# Fitting a helical minibinder to a YkgJ family protein

The site on this target, a YkgJ family cysteine cluster protein from Pyrolobus fumarii, poses a problem of mixed chemistry. Leucines, isoleucines and prolines form a greasy surface with several arginines alongside, so a binder has to cover the hydrocarbon while leaving those charges paired or in water.

Target sequence: MVHMPCRLYGCEKCCYETRMPLTRSDMERLENLGYSRDYFAICDDAECRLRNIEGHCVFLEPGEGCRIYPQRPLGCRIYPVICVEGEGLAVDAYCPIAHLALHLLEARQDLVKRIALVITREYGVPCPARIVGIVHTG

Starting minibinder, 66 residues: DLSDWFYEQLKASSKDFSEEEQREFPEFLLESLSEEDRRELRDNPDLFFALADFFRELLRVLKEDD

Here is the predicted structure of the unmutated complex.
């Protein structure tokens, strides 16, 4: 069975050199699955992010997808949509569907509003309900 | 028609899509994207399925928030 976090046929781009920020709920969920925080997270004073091993997410099985697919962090589930803290929603240029995801957000302000509210609540940072555009995160 | 074509593609691939999602996504595309974007999706099945996966996960995240 092939697990593909981005659900492109064989595409695992979002899982390589990821710096996906983790919510408190994400970390609790992963700990409840039996993973220690030190295994999956790198934290500083401000935030925790997914740990990489050999250039990819610790949970990625290259060629087979994410080992924790139904329990993925919030950021992984909404990727390529990301938040530019204090400015709004952006789309990661690295994703092959970036332009299509942007067009969908531009057409659906109801989704922009709902996504921004979820991010603000779950990450505890301001994410205004507006579109910044396509950005490069690497 | 293009909506029917998109529906048939999801139905044929039907891995993680519910019957409701299989019907909802094509209508969402027709309402949300330009004709040019929809043509691109038809011409590039990998992009179509990537966008479908994105939509499904996003809606599930939003539904869980309710």
């Amino acid at each position: 069975m092939v697990h593909m976090p981005c659900r492109l046929y064989g595409c695992e781009k979002c899982c390589y050199e990821t710096r996906m920020p983790l919510t408190r709920s994400d970390m609790e969920r992963l700990e409840n699955l039996g993973y220690s925080r030190d295994y999956f997270a790198i934290c500083d004073d401000a935030e925790c992010r997914l740990r990489n091993i050999e250039g990819h997410c610790v949970f990625l099985e290259p060629g087979e997808g994410c080992r924790i697919y139904p329990q993925r962090p919030l950021g992984c589930r909404i990727y390529p949509v990301i938040c530019v803290e204090g400015e709004g929603l952006a789309v990661d240029a690295y994703c092959p569907i970036a332009h299509l995801a942007l067009h969908l957000l531009e057409a659906r302000q109801d989704l922009v509003k709902r996504i921004a509210l979820v991010i603000t609540r779950e990450y505890g940072v301001p994410c205004p309900a507006r579109i910044v555009g396509i950005v490069h995160t690497g | 028609d293009l909506s029917d074509w998109f529906y048939e593609q999801l139905k044929a691939s039907s891995k993680d899509f519910s019957e409701e999602e299989q019907r909802e996504f094509p209508e969402f595309l027709l309402e949300s994207l330009s004709e040019e974007d929809r043509r691109e999706l038809r011409d590039n099945p990998d992009l179509f399925f990537a966008l479908a996966d994105f939509f499904r996960e996003l809606l599930r995240v939003l539904k869980e928030d309710d």

All structures and outcomes here are computed rather than measured, with each change in binding reflecting how a predictive model rates that mutant's interface.

Names such as Y9 refer to the target unless marked as the binder's, and numbered positions always belong to the binder. At the start, the binder's fourth helix supplies most contacts, setting the phenylalanine at position 54 against Y79, P80, V81, I97 and A101. Its second and third helices meet the target helix running from H99 onward. Each mutant is built on the template, the best design so far.

## D to G at position 46, L to M at position 47

Near the beginning of the fourth helix, the aspartate rests on Y9 and the leucine on P96. The predicted effect is neutral, and the template stays. Glycine only grazes L8 and Y9, while methionine reaches Y9 and I97, perhaps replacing the packing that is lost.

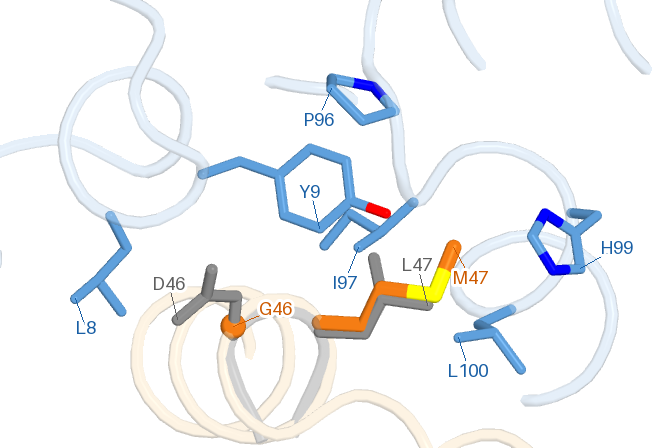
D to G at position 46 and L to M at position 47 near Y9, P96 and I97, with old side chains gray, new ones orange and target residues blue. These views use one predicted model apiece and draw its polar contacts as dashes; the discussion ignores those that don't recur across predictions.

## A to V at position 50, L to E at position 51

A turn further along, the alanine touches L8 and the leucine lies across L100 and L104. Here the predicted effect is negative. Valine meets I97, and glutamate keeps only L100. A carboxylate is costly to bury against leucines, which makes it the likelier culprit.

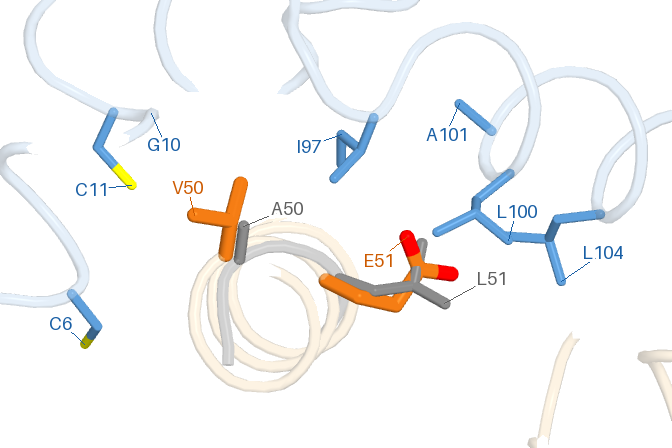
A to V at position 50 and L to E at position 51, with I97, L100 and L104.

## L to V at position 47, R to P at position 56

The leucine sits on P96, and the arginine, in the middle of the fourth helix, hydrogen bonds to Y69. The predicted effect is strongly negative. The binder can no longer be placed reliably, so there are no new contacts to read. Proline lacks the amide hydrogen a helix needs and probably disrupts the main binding element.

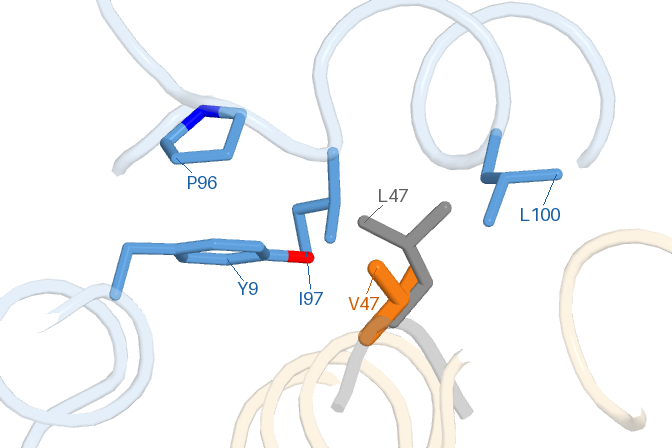
L to V at position 47, with Y9, P96, I97 and L100.

## F to L at position 49, A to M at position 50, D to N at position 65

The phenylalanine touches Y9 and the alanine L8. At the helix's far end, the aspartate lies on V118 and pairs with R121, close to the like charge of E122. The predicted effect is positive, and all three substitutions enter the template.

Leucine keeps Y9, methionine extends to C6, P96 and I97, and asparagine retains V118 while making a backbone hydrogen bond with R121. Added nonpolar packing and relief from E122 are both plausible reasons, but this mutant cannot apportion credit.

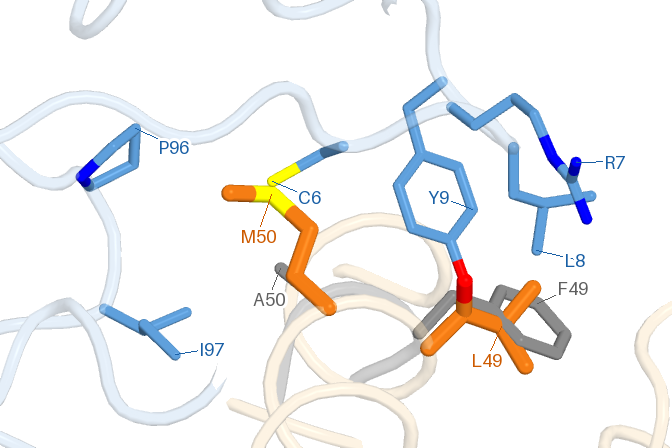
F to L at position 49 and A to M at position 50, with C6, Y9, P96 and I97.

## S to I at position 14, F to Y at position 28, L to W at position 51

The loop serine has no lasting target contact, the second helix's phenylalanine meets L104 and R108, and the leucine spans L100 and L104. Together the substitutions have a negative predicted effect. Tyrosine shifts to R108 and L111, and tryptophan touches only L100. Binder L33 also loses L104, suggesting that the added bulk disturbs the fit against this target helix.

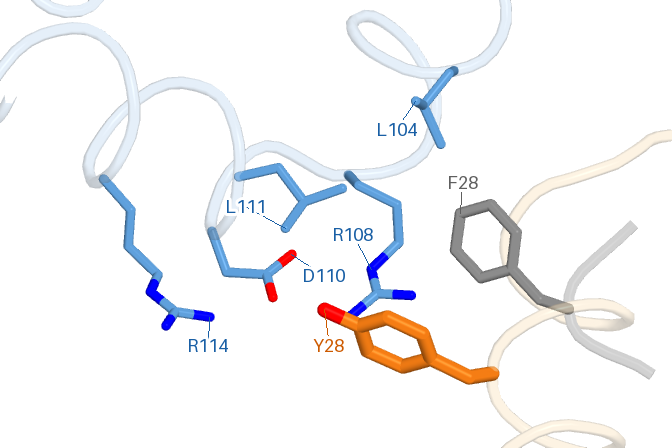
F to Y at position 28, with L104, R108 and L111.

## D to E at position 46, L to V at position 51, N to D at position 65

In the template, the aspartate contacts Y9, the leucine L100 and L104, and the asparagine V118 and R121. The predicted effect comes out negative. Glutamate leaves Y9, valine trades L104 for I97, and the restored aspartate regains its salt bridge with R121. Shorter, β-branched valine may suit this helix poorly, though either acid could also contribute.

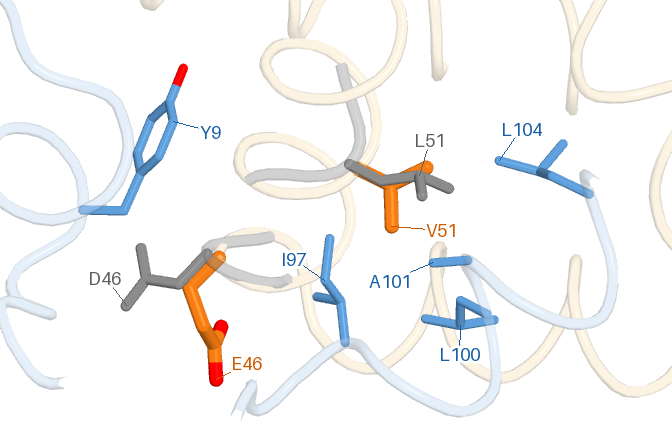
D to E at position 46 and L to V at position 51, with Y9, I97, L100 and L104.

## D to T at position 53, L to A at position 62

On the fourth helix, the aspartate hydrogen bonds to Y69 and the leucine nestles against R114 and I115. This pair's predicted effect is negative. Threonine merely brushes P5, L8 and Y69, while alanine keeps R114 but falls short of I115. The cost could lie in either the lost hydrogen bond or the lost packing.

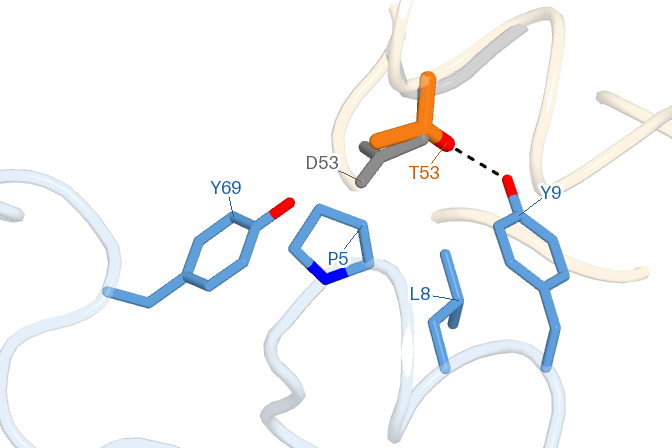
D to T at position 53, with P5, L8, Y9 and Y69.

## E to K at position 57, E to I at position 64

Both glutamates form salt bridges from the fourth helix, the first with R72 and R77, the second with R77. Replacing them has a negative predicted effect. Lysine lies against R77 with its charge near R72, and isoleucine finds no steady partner. Exchanging attraction for repulsion beside these arginines is the likely cause.

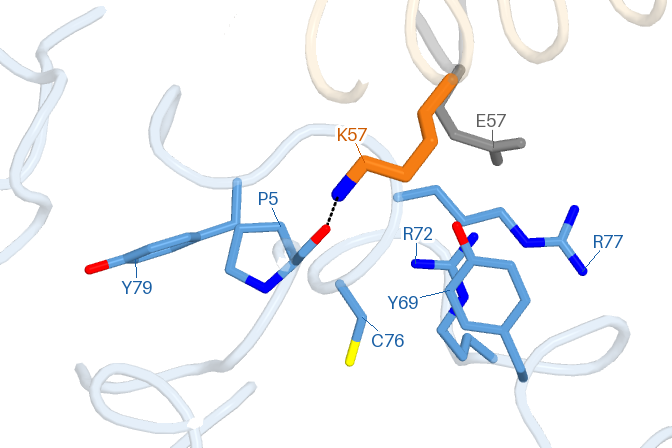
E to K at position 57, with Y69, R72 and R77.

## L to A at position 47, L to F at position 49, K to I at position 63

The leucines touch P96 and Y9 respectively, while the lysine only skims R114. For this mutant the predicted effect is negative. Alanine hardly reaches I97 and L100, phenylalanine holds no steady contact, and isoleucine remains marginal at R114. Thinner packing at the beginning of the fourth helix may explain it.

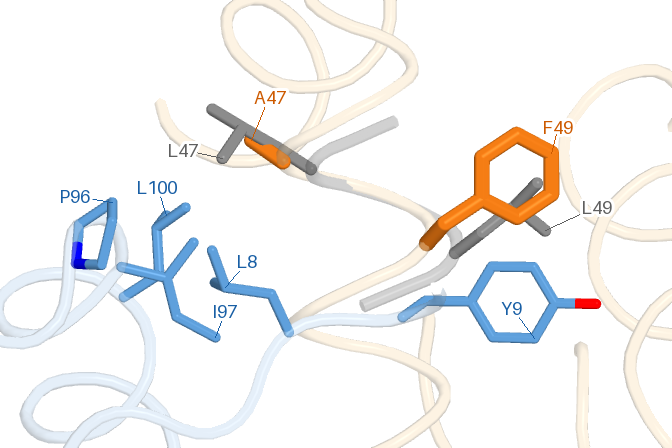
L to A at position 47 and L to F at position 49, with Y9, P96 and I97.

## D to E at position 37, N to F at position 65

The third helix's aspartate lies against L100 and H103, hydrogen bonding to the latter, and the asparagine meets V118 and R121. The predicted effect is negative. Both replacements preserve those interactions, and phenylalanine adds L74 and E122, so the contacts do not explain the decline.

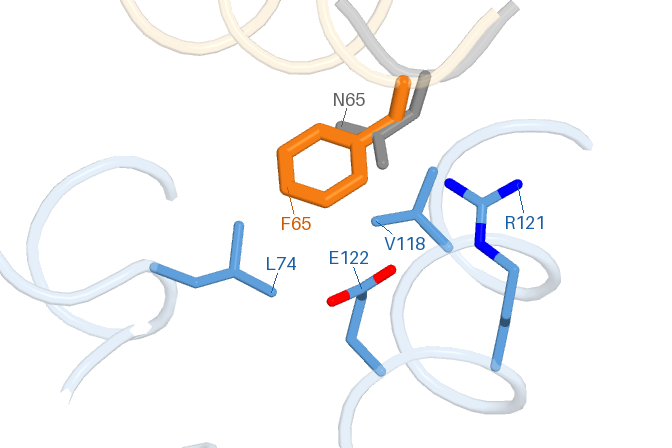
N to F at position 65, with L74, V118, R121 and E122.

## L to W at position 41, D to S at position 46, L to Y at position 51

The leucines converge on L100 from the third and fourth helices, position 51 also touches L104, and the aspartate rests on Y9. A large negative effect is predicted. Both rings contact L100, but tyrosine exchanges L104 for I97 and serine leaves Y9. Binder L33 loses L104 and binder D37 loses its packing against H103, as if two large aromatics were wedging their neighbours away.

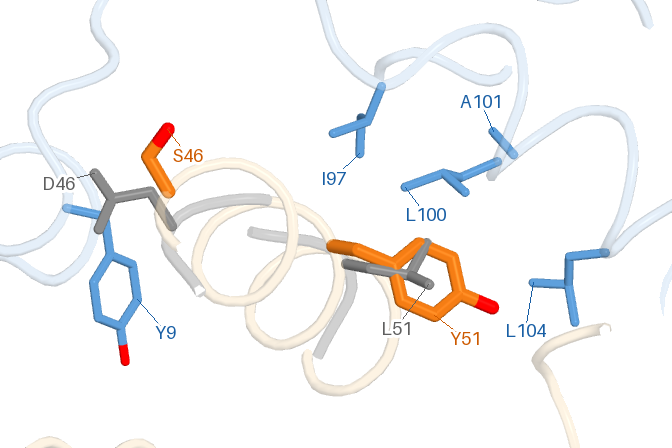
D to S at position 46 and L to Y at position 51, with Y9, I97, L100 and L104.

## D to E at position 37, L to I at positions 41 and 62

The aspartate engages L100 and H103, the first leucine L100, and the second R114 and I115. The combined predicted effect is negative. Glutamate keeps its predecessor's contacts and position 62 adds L111, but position 41 almost loses L100. That loosening may matter, as may isoleucine's branching close to the helical backbone.

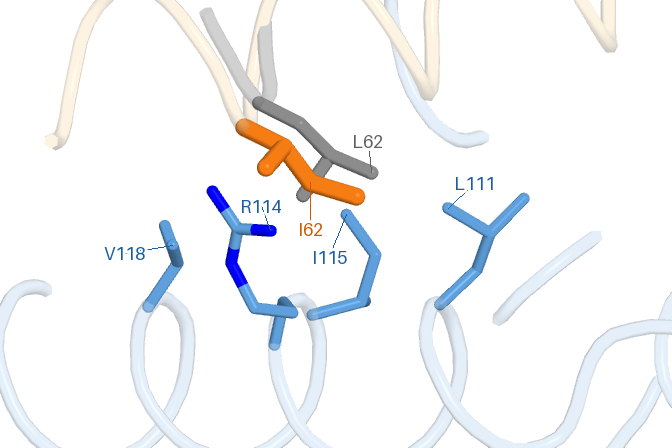
L to I at position 62, with L111, R114 and I115.

## F to M at position 28, D to T at position 53

The phenylalanine leans on L104 and R108, and the aspartate hydrogen bonds to Y69. The predicted effect is positive, making this mutant the template.

Methionine only grazes R108, and threonine Y9 and Y69. Elsewhere, binder F54 gains L104 as binder L33 and L51 lose it, and binder L59 gains L111. The fourth helix may be seating better, although the contacts give no clear explanation. Since the same threonine appeared earlier with alanine at position 62, suspicion for that loss now leans toward the alanine.

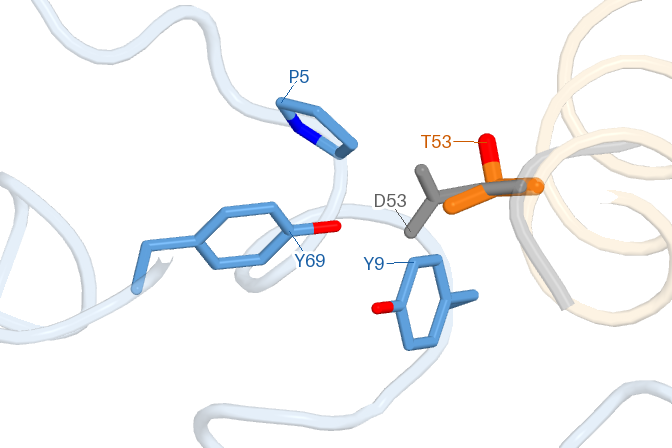
D to T at position 53, with P5, Y9 and Y69.

## L to V at position 29, L to I at position 62

The first leucine reaches L104 from the second helix, and the other contacts R114 and I115. These substitutions yield a negative predicted effect. Both keep their partners and isoleucine adds L111, while binder F54 loses L104 and other contacts form. Side-chain shape may be responsible, but the contacts are inconclusive.

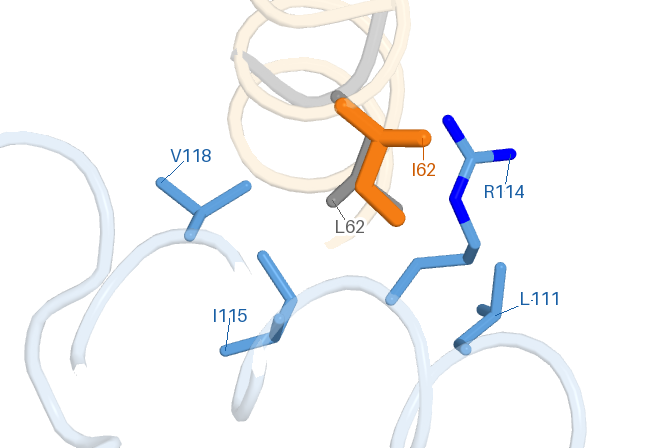
L to I at position 62, with L111, R114, I115 and V118.

## R to Y at position 56, R to N at position 60, K to D at position 63

The first arginine hydrogen bonds to Y69 despite the nearby charge of R72, while positions 60 and 63 just brush R77 and R114 respectively. The effect is predicted to be negative. Tyrosine makes no lasting contact, and the other two remain peripheral. Losing the bond to Y69 may outweigh any benefit of removing positive charge.

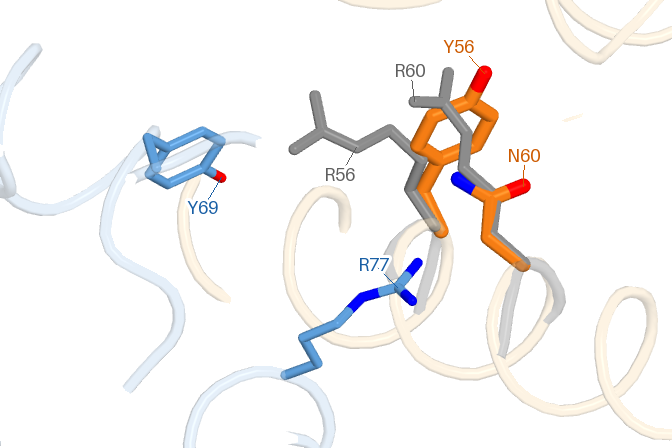
R to Y at position 56 and R to N at position 60, with Y69 and R77.

## E to T at position 40, D to T at position 46

The third helix's glutamate touches and hydrogen bonds to H99, whereas the aspartate has no steady partner in this template. With a neutral predicted effect, neither substitution is kept. Neither threonine holds on to the target, and binder L51 gains I97. The bond to H99 seems dispensable, perhaps because water readily replaces it.

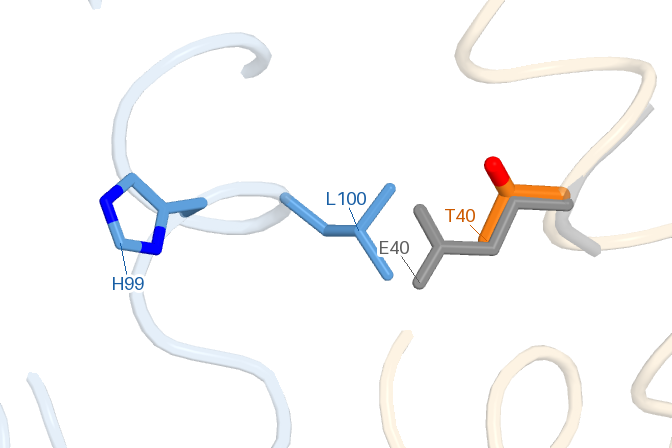
E to T at position 40, with H99 and L100.

## S to N at position 32, L to I at position 58, L to A at position 62

The second helix's serine skims H103, L104, A107 and R108. The leucines share I115, the first also touching I78 and the second R114. The predicted effect is negative. Asparagine settles on R108 and isoleucine adds L111, but alanine again misses I115, and binder R56 loses its bond to Y69. An underfilled position 62 is a reasonable suspect.

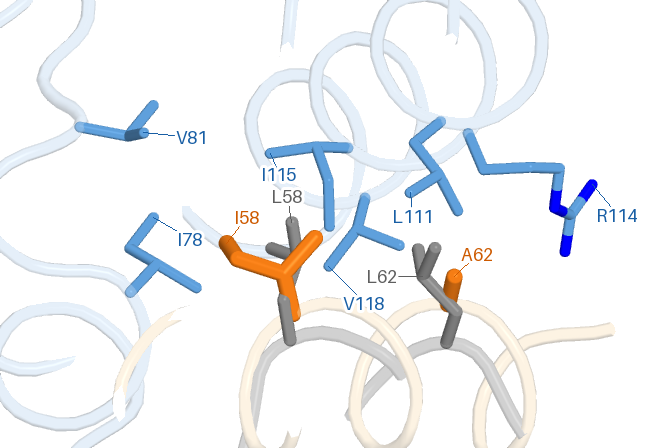
L to I at position 58 and L to A at position 62, with I78, L111, R114 and I115.

## D to S at position 37, E to D at position 57, L to R at position 62

The aspartate engages L100 and H103, the glutamate bridges R72 and R77, and the leucine covers R114 and I115. A negative predicted effect follows. Serine loses the hydrogen bond to H103, and the new aspartate pairs only with R72. Arginine pairs with D110 and touches L111 and R114, but abandons I115 and approaches the like charge of R108. Any of these losses could contribute.

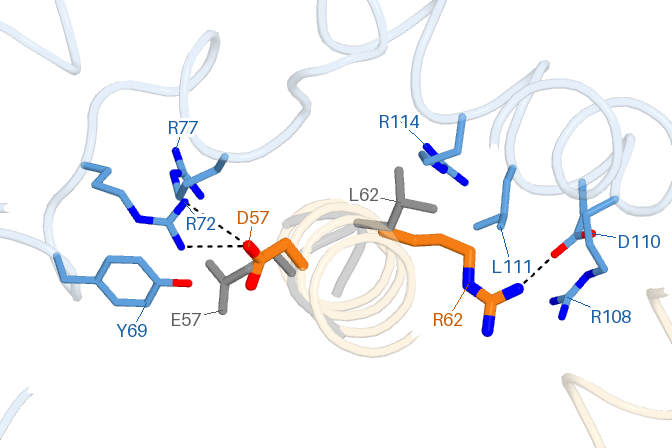
E to D at position 57 and L to R at position 62, with R72, R77, R108 and D110.

## L to M at position 47, E to D at position 57, D to Q at position 66

The leucine now only grazes P96 and I97, the glutamate pairs with R72 and R77, and the terminal aspartate pairs with R114. Overall the predicted effect is neutral, leaving the template unchanged. Methionine settles against I97, the new aspartate keeps R72 and bonds to Y69, and glutamine scarcely reaches R114. The new contacts may offset the lost salt bridges.

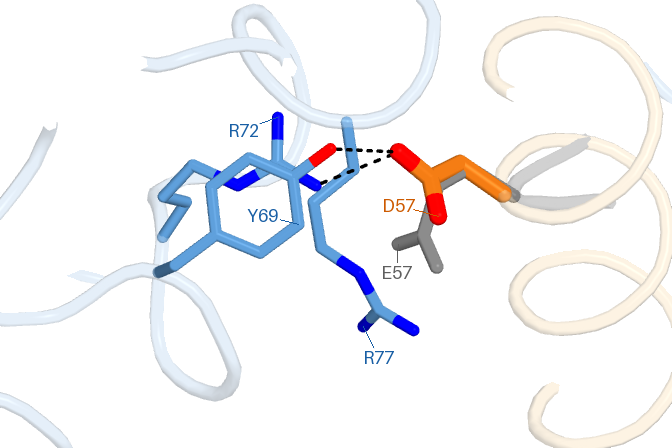
E to D at position 57, with Y69, R72 and R77.

## The final design and what this target wants

The best design carries F to M at position 28, F to L at position 49, A to M at position 50, D to T at position 53 and D to N at position 65. Relative to the start, their predicted effect is strongly positive, and the interface is modelled with confidence.

Final sequence: DLSDWFYEQLKASSKDFSEEEQREFPEMLLESLSEEDRRELRDNPDLFLMLATFFRELLRVLKEND

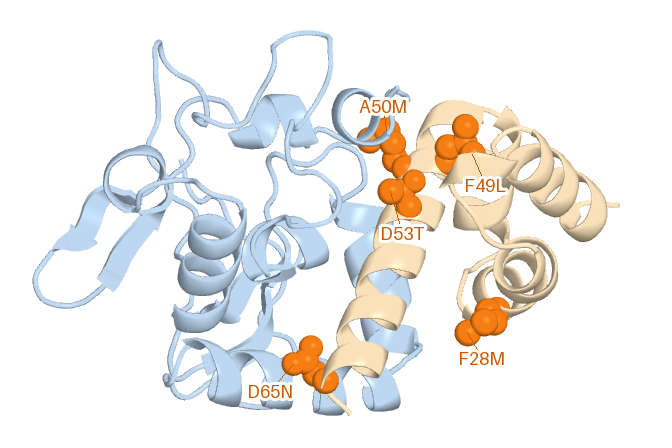
The final complex, with the target pale blue, the binder pale orange and side chains that differ from the start as orange spheres.

The predictions favor an unbroken fourth helix with a nonpolar face. Binder F54 sits among Y79, P80, V81, I97, A101 and L104, and binder V61 against L74, R77 and I78, though neither was varied. Around them, the favored residues are methionine at position 50 for P96 and I97, leucine at 51 for L100, and leucines at 58 and 62 for I115. Every mutant altering position 51 or 62 has a negative predicted effect, although substitutions always came in groups, so individual preferences remain inferences.

Along the polar border, the predictions favor an acid at position 57 facing R72 and R77, glutamate at 64 for R77, arginine at 56 for Y69, aspartate at 37 for H103, and neutral asparagine at 65 beside R121. Positions 40, 46 and 66 appear more forgiving. The predictions argue against proline within the binding helix, positive charge at position 57, charged or bulky aromatic residues at 51, and shortening, β-branching or charging the leucine at 62.